A binder for bacterial CTP molybdopterin cytidylyltransferase faces a chemically mixed site, where small hydrophobic patches lie among charged and polar side chains, many of them on loops. It has to cover the nonpolar surface without stripping water from charges that it leaves unpaired.

Target sequence: MPSHPTSADTALSYLSVREPLCPQETDCIMTAAGLSSRMGEWKMMLPWGSGGATLLDTSLSNALRFCHRVLLVTGFRGAELAARYQSVKRIQILHNPDYETGLLSSQHLAAQAVTSEYCFLTHGDVPFLTPAIWQTLWAQRGDAALLPCYKQVPGHPVLLSRACLLAALSQPAGNTMKKRLLAGPHTFLNMQSDEVITDIDTPEAYQQHYRG

Starting binder, a 76-residue miniprotein: MNEDFTPEEIDLIRRGARKQYGDDEEAEEMPDEDVPTPEELDEARDLLIAFFEKRGLDPAQMALFDYEEIEELLAQ

The predicted pose of the binder on its target:
């Protein structure tokens, strides 16, 4: 067999080669630590698109198109995600051994690594976030946490200053990130379509949104 | 309030709200048969808007609510 780079290396080269669209350094916290209990199988590596691409590849591609760095928080089967992404420029893997305690523990871990003035929060199972969505949120950035909404349902990605992120994480235990952000300065940004609230969390959602 | 919405519509509002406004634990604890389809979620959102309007509440404020608060409104 000829000596060539592996298919995985070639397939993932596009994730980091294009210059990010954001005009300044930006971190994106992306959580991919959960068990996928409702899917019946582990959703992060579900096929999505063509050429061996996965659901998480697509979510990462979306974030890396805009943001300078993705802080990818892993937990369940995290070694497999690390093996896939550890060589991709601009992805930093953060393993959360306490992932079973909930989403907030993963966000808290990643927040310690944020160095940018502003950062985005999103999940690995929200694969529809087009460049226009990130650009629209960025244009409206300020001192308040900015939450996109569709039909009054808040979604992702959330944009906030590092100061806002750290203030939210310093609140007493028991509240979700949304509730913590809403306790401080916040703004909702209405979107024209439902990409920001559409996640892949059940076999029915996967089948409805993926027709290959 | 109840006279304006059928029991089926109230149930769909409740299930949609749990999925869309609940925390991870509240949504994860839903029985599989209660999880709304994407079409049902779209309907549930429109019904919740109508519900707020009938209560004299501004639908633009729905995003401020969590699932528990919506449940309290539905119980009134």
């Amino acid at each position: 067999m000829p000596s060539h780079p592996t298919s995985a290396d070639t397939a993932l080269s596009y994730l980091s080669v294009r210059e990010p669209l954001c005009p300044q350094e930006t971190d994106c916290i992306m959580t991919a630590a959960g068990l996928s209990s409702r899917m019946g199988e582990w959703k992060m590596m579900l096929p999505w698109g063509s050429g061996g691409a996965t659901l998480l590849d697509t979510s990462l591609s979306n974030a890396l198109r805009f943001c300078h760095r993705v802080l990818l928080v892993t937990g369940f089967r995290g070694a497999e995600l690390a093996a896939r992404y550890q060589s991709v420029k601009r992805i930093q893997i953060l393993h959360n051994p306490d992932y079973e305690t909930g989403l907030l523990s993963s966000q808290h871990l990643a927040a310690q690594a944020v160095t940018s003035e502003y950062c985005f929060l999103t999940h690995g199972d929200v694969p529809f976030l087009t460049p226009a969505i990130w650009q629209t949120l960025w244009a409206q950035r300020g001192d308040a946490a900015l939450l996109p909404c569709y039909k009054q349902v808040p979604g992702h990605p959330v944009l906030l200053s590092r100061a806002c992120l750290l203030a939210a994480l310093s609140q007493p235990a028991g509240n979700t990130m949304k509730k913590r952000l809403l306790a401080g300065p916040h703004t909702f940004l209405n979107m024209q379509s439902d990409e920001v609230i559409t996640d892949i969390d059940t076999p029915e959602a996967y089948q409805q949104h993926y027709r290959g | 309030m109840n006279e304006d919405f059928t029991p089926e519509e109230i149930d769909l509002i409740r299930r949609g709200a749990r999925k869309q406004y609940g925390d991870d634990e509240e949504a994860e604890e839903m029985p599989d048969e209660d999880v709304p389809t994407p079409e049902e979620l779209d309907e549930a959102r429109d019904l919740l808007i109508a519900f707020f309007e009938k209560r004299g509440l501004d639908p633009a404020q729905m995003a401020l609510f969590d699932y528990e608060e919506i449940e309290e409104l539905l119980a009134q």

All structures and binding changes here are computed, not measured in a laboratory. Each design is made from the current lead, initially the starting binder, and compared with it. Substitutions always refer to the binder.

## Design 1: Met62→His

Met62, in helix 4, rests against the target's Gln152. With histidine here, predicted affinity decreases. The model cannot place this binder reliably, so no contacts are available to explain the loss.

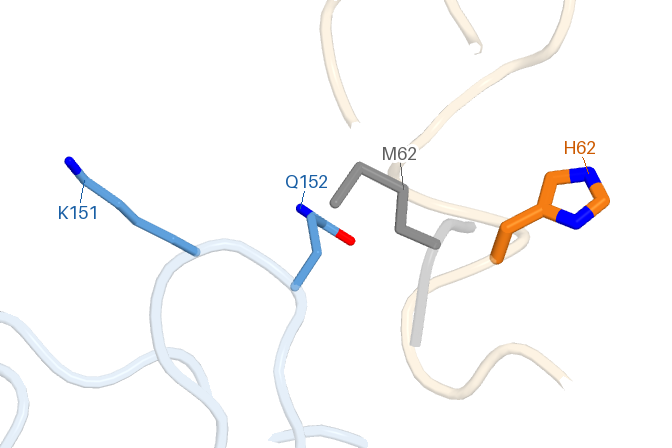
Met62→His near target Lys151 and Gln152, with the old side chain gray, the new one orange and target residues blue. Each close-up shows one of several predicted models, with close polar atoms joined by dashes; the discussion ignores those that don't recur across predictions.

## Design 2: Met62→Ser

The same methionine beside target Gln152 now becomes a small polar residue. The design ranks about level with the lead and is not kept. Serine only grazes Gln152, and contacts elsewhere shift, suggesting that methionine's packing is dispensable although not every replacement fits.

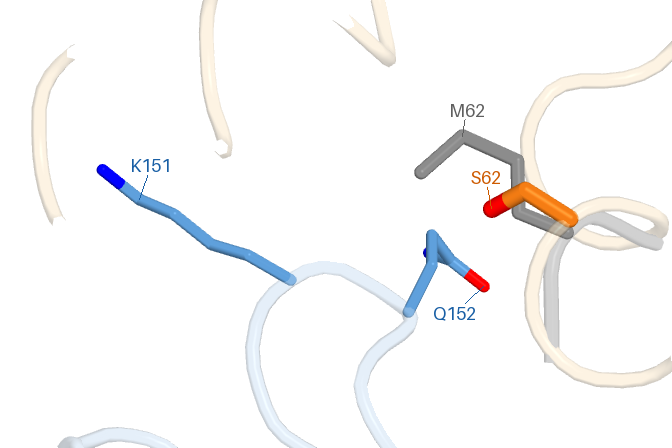
Met62→Ser beside target Lys151 and Gln152.

## Design 3: Tyr21→Phe + Glu29→Trp

Tyr21, in helix 1, lies against target Val153 and hydrogen-bonds to the backbone of Gln152; Glu29, in helix 2, just reaches target Arg38. Predicted affinity is essentially unchanged. Phenylalanine keeps the packing without the hydrogen bond, and tryptophan stays peripheral, so the tyrosine hydroxyl appears nonessential.

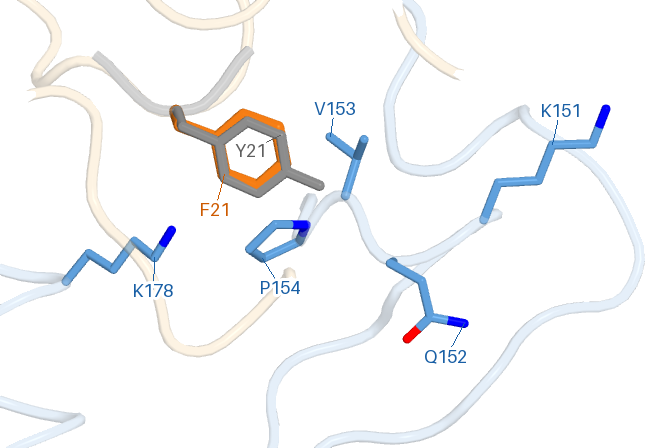
Tyr21→Phe with target Gln152, Val153 and Pro154.

## Design 4: Arg45→Asp

From helix 3, Arg45 lies across target Lys151, Val153 and Ile197. The substitution is computed to be unfavorable. No dependable bound structure emerges, but aspartate is plausibly too short and polar to cover this patch.

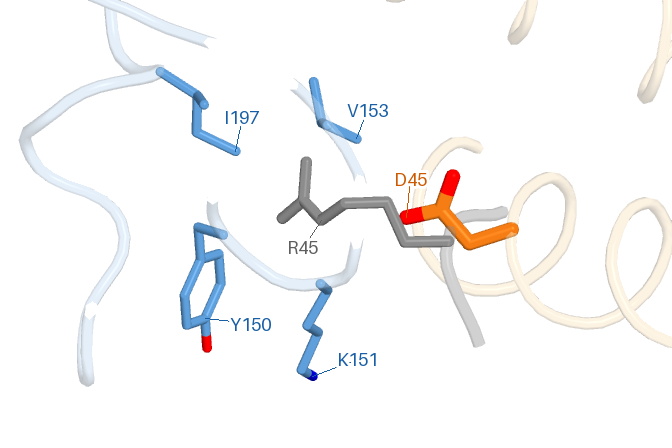
Arg45→Asp among target Tyr150, Lys151, Val153 and Ile197.

## Design 5: Asp32→Gly + Arg45→Lys

The loop residue Asp32 forms a salt bridge with target Arg38, while Arg45 covers the patch around target Val153. The ranking hardly moves. Glycine gives up the bridge, whereas lysine retains arginine's partners and adds target Tyr150. Set beside the aspartate result, this suggests that position 45 needs length, positive charge or both.

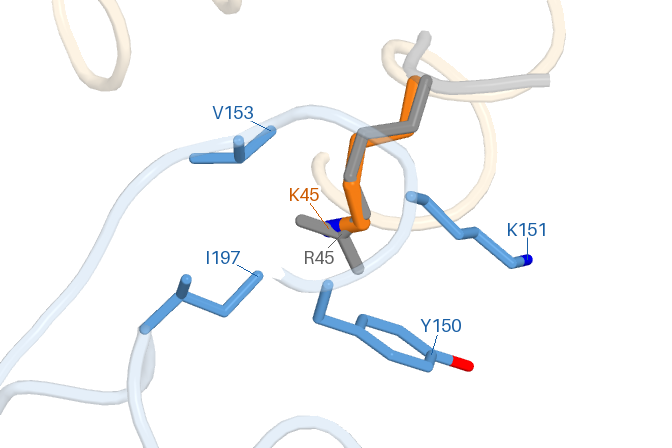
Arg45→Lys among target Tyr150, Lys151, Val153 and Ile197.

## Design 6: Lys19→Val

Lys19, in helix 1, pairs with the target's Asp199 and Asp201. By the model, the valine variant is about as likely to bind as the lead. It makes no lasting target contact at this position, so the salt bridges may do little more than repay the cost of desolvating their charges.

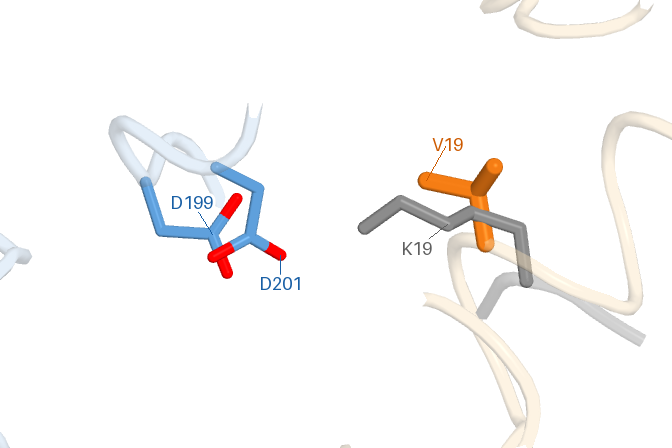
Lys19→Val opposite target Asp199 and Asp201.

## Design 7: Phe65→Ile

Phe65, in the loop after helix 4, hydrogen-bonds through its backbone to target Lys178. The change is computed to be neutral. Both this bond and the one from binder Ala63 to Lys178 disappear, implying that neither contributes much.

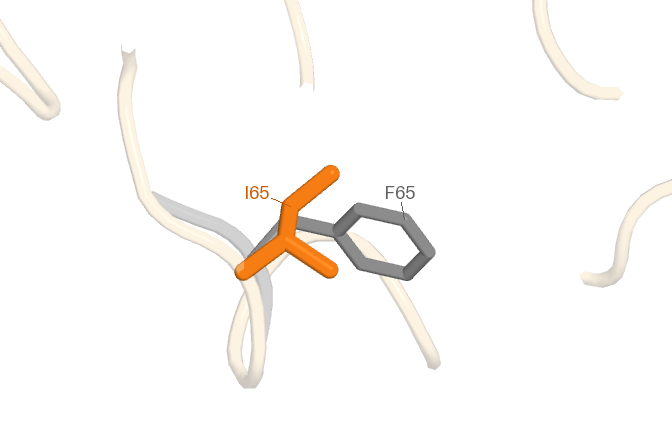
Phe65→Ile, with no target residue near enough to draw.

## Design 8: Pro38→Asp

Pro38, in helix 3, touches target Gln208. Predicted affinity holds steady, and the starting binder remains the current lead. Aspartate keeps the contact and adds a hydrogen bond to target His209, perhaps merely replacing bonds to water.

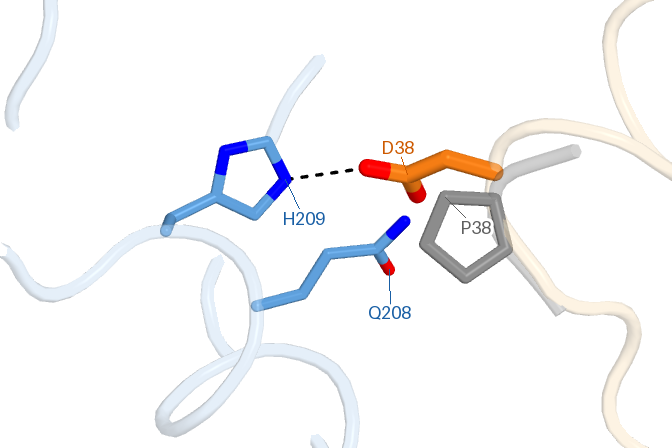
Pro38→Asp beside target Gln208 and His209.

## Design 9: Leu64→Glu

Leu64, in helix 4, sits against the target's His186 and Phe188. Predicted affinity increases greatly, and this design becomes the current lead.

Glutamate preserves both contacts and adds a hydrogen bond to His186. A likely explanation is that its methylene groups still cover the rings while its carboxylate offers histidine a polar partner, which leucine cannot do. Nearby rearrangements may also contribute. Binder Tyr21 gains packing with target Gln152 and a backbone hydrogen bond to Lys178, and the backbone of binder Ala63 switches from Lys178 to Gln152. Binder Phe65 and Asp66 lose their respective bonds to target Lys178 and Lys179.

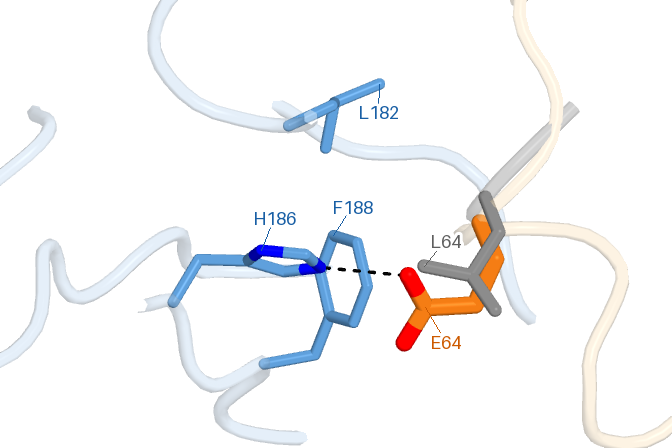
Leu64→Glu with target Leu182, His186 and Phe188.

## Design 10: Tyr21→Trp

Tyr21 now contacts target Gln152, Val153 and Pro154, with hydrogen bonds to Gln152 and Lys178. Tryptophan ranks about the same and is not adopted. It keeps both bonds but no longer touches Pro154. Considering phenylalanine as well, the position seems to accept aromatic rings of different sizes.

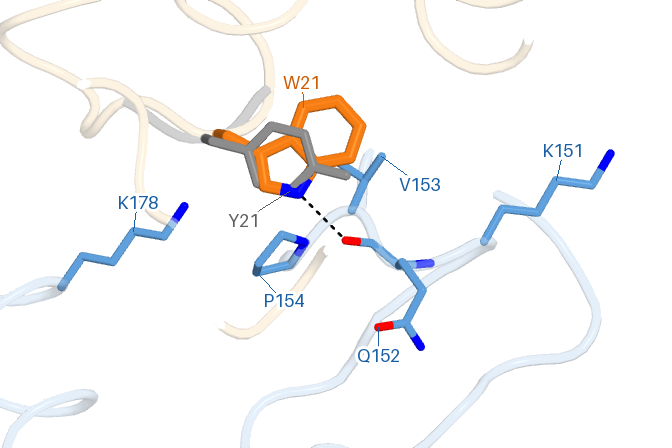
Tyr21→Trp with target Gln152, Val153, Pro154 and Lys178.

## Design 11: Glu29→Trp + Asp66→Gln

Glu29 and the loop residue Asp66 make only glancing contact with target Arg38 and Lys179, respectively. Together the substitutions leave predicted affinity much as it was. Glutamine settles against Lys179 and tryptophan still skims Arg38; both probably lie too near the rim to matter.

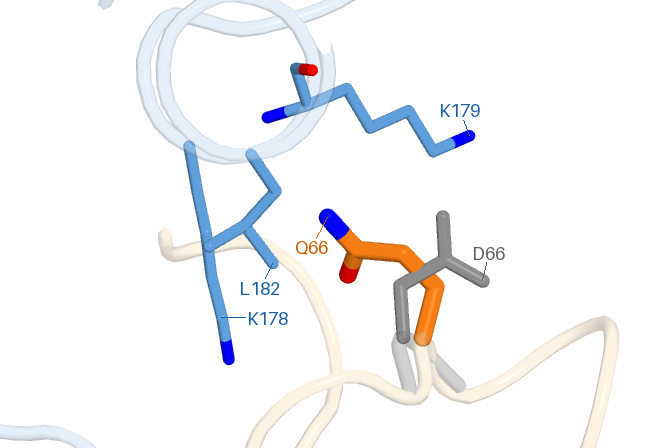
Asp66→Gln near target Lys178, Lys179 and Leu182.

## Design 12: Met62→Trp + Glu64→Trp

Met62 touches target Gln152, and Glu64 engages target His186 and Phe188. The model finds this design far less likely to bind and gives it no reliable placement. Loss of the carboxylate, crowding by two large rings, or both could be responsible; the paired change cannot distinguish them.

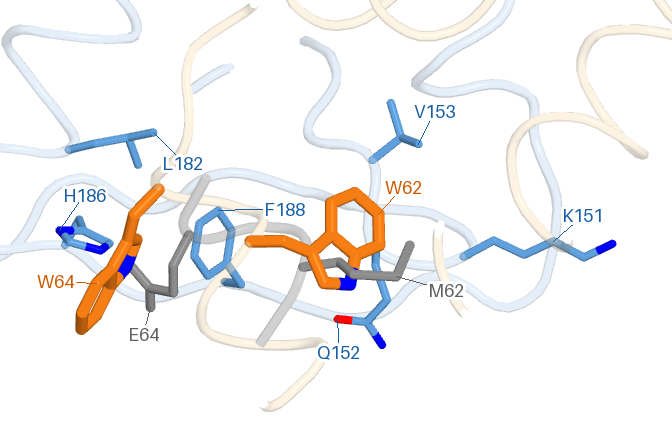
Met62→Trp + Glu64→Trp with target Gln152, His186 and Phe188.

## Design 13: Ala60→Ser + Ala63→Pro

Both alanines belong to helix 4. Ala60 scarcely reaches target Gln152, whereas Ala63 hydrogen-bonds to it through the backbone and lies against Gln152, Pro154 and Phe188. The pair is computed to be favorable and joins Glu64 in the current lead.

Serine remains marginal. Proline, which has no amide hydrogen, loses the backbone bonding but extends the packing to target Cys149. Elsewhere, binder Asp32 and Asp42 gain salt bridges to target Arg38 and Lys151, while binder Glu68 loses one to Lys179 and Tyr21 sheds some contacts. Proline may fill the nonpolar patch better and stiffen the backbone, although neither substitution is tested alone.

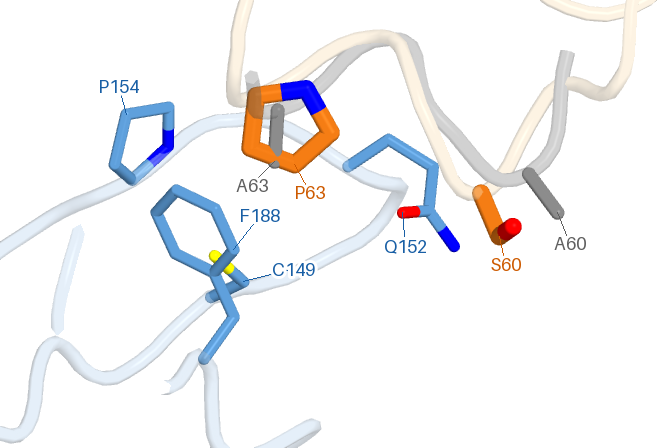
Ala60→Ser + Ala63→Pro with target Cys149, Gln152, Pro154 and Phe188.

## Design 14: Asp24→Ile + Glu39→Ser

Asp24, in helix 2, leans on target Leu103, and Glu39, in helix 3, brushes target Gln208. This design ranks worse. Isoleucine still meets Leu103, serine has no stable partner, and binder Asp42 and Ile49 both disengage from target Lys151. That loosening may explain the decline, but it cannot be assigned to either substitution.

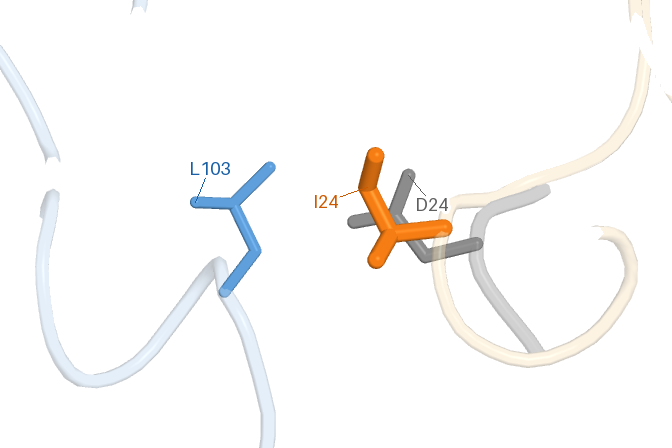
Asp24→Ile beside target Leu103.

## Design 15: Asp23→Asn + Asp32→Gly

Of these loop residues, Asp23 touches target Thr176 and Asp32 pairs with target Arg38. Predicted affinity shows little change. Asparagine keeps its contact, while Arg38 loses the salt bridge, backbone bonds from binder Glu28 and Met30, and packing from Val35. This network apparently contributes less than its extent suggests.

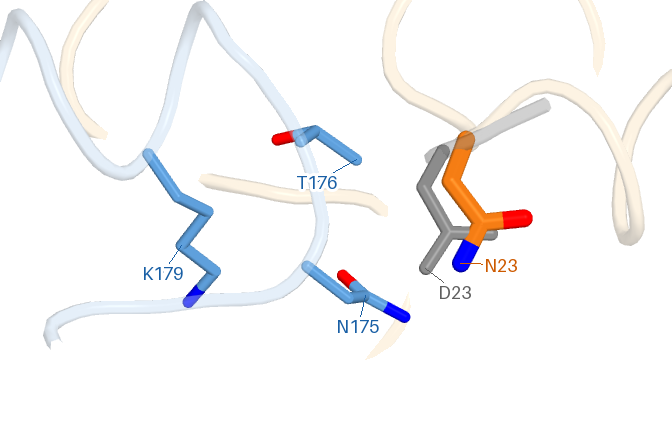
Asp23→Asn near target Asn175, Thr176 and Lys179.

## Design 16: Gln20→Leu

Gln20, in helix 1, abuts target Val153. With leucine, predicted affinity decreases. The Val153 contact persists, but the salt bridge from binder Asp42 to target Lys151 is again lost. Glutamine may support the polar surroundings of that pair, though the contacts do not show how.

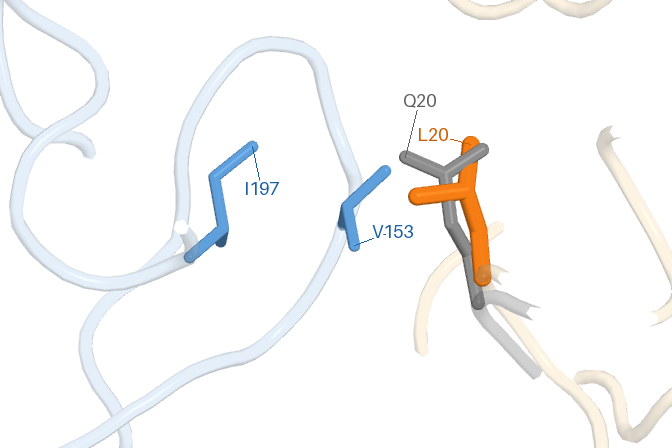
Gln20→Leu near target Val153 and Ile197.

## Design 17: Asp24→Thr + Phe65→Tyr

Asp24 rests on target Leu103, and Phe65 now only skirts target Lys178. The combination is computed to be neutral. Threonine draws back from Leu103 and tyrosine remains at the edge, suggesting that close packing on Leu103 is optional.

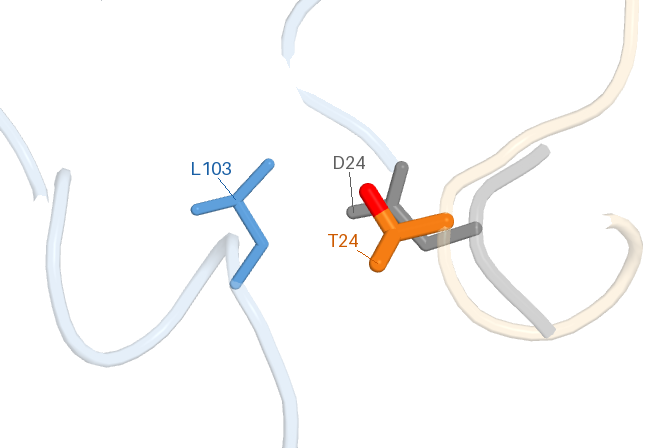
Asp24→Thr beside target Leu103.

## Design 18: Asp66→Glu

Asp66 lies just within reach of target Lys179. The design ranks alongside the current lead, which is retained. The longer glutamate lies against Lys179, as glutamine does, and this contact again seems to add little.

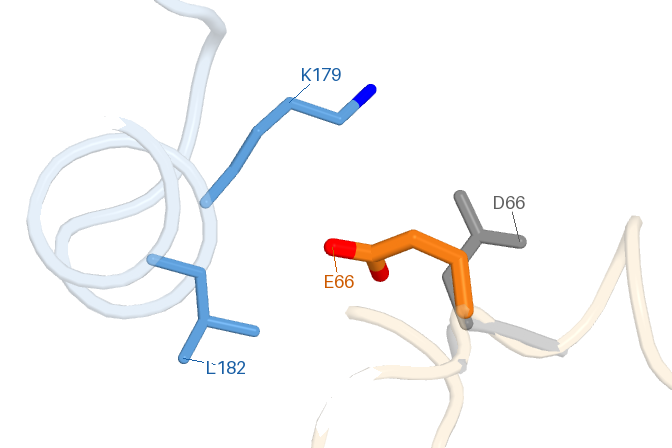
Asp66→Glu near target Lys179 and Leu182.

## What the target favors

The best binder overall is design 13, which carries Ala60→Ser + Ala63→Pro + Leu64→Glu. It ranks far better than the start, and its interface is predicted with confidence.

Final sequence: MNEDFTPEEIDLIRRGARKQYGDDEEAEEMPDEDVPTPEELDEARDLLIAFFEKRGLDPSQMPEFDYEEIEELLAQ

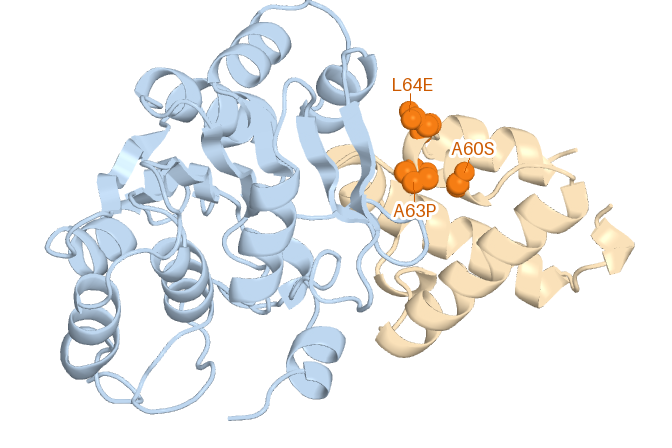
The final complex, with the target pale blue, the binder pale orange and side chains that differ from the start as orange spheres.

The predictions favor, above all, a close chemical match between binder helix 4 and the target surface around His186 and Phe188. Glutamate at position 64 supplies both packing and a hydrogen bond. Proline at 63, introduced with serine at 60, covers the adjoining patch of target Cys149, Pro154 and Phe188.

Around the target's Lys151 and Val153, the predictions favor a long, positive side chain at binder position 45 and glutamine over leucine at 20, and they accept each aromatic residue tried at 21. Keeping binder Asp42 paired with Lys151 also appears useful. Salt bridges to target Arg38, Asp199 and Asp201 can be lost at little predicted cost, and added contacts with His209 or Lys179 bring no evident gain.

The model disfavors aspartate at 45, histidine at 62, isoleucine at 24 combined with serine at 39, and especially tryptophans at both 62 and 64. On this mixed surface, it rewards side chains that combine packing with suitable polarity more than added hydrophobic bulk.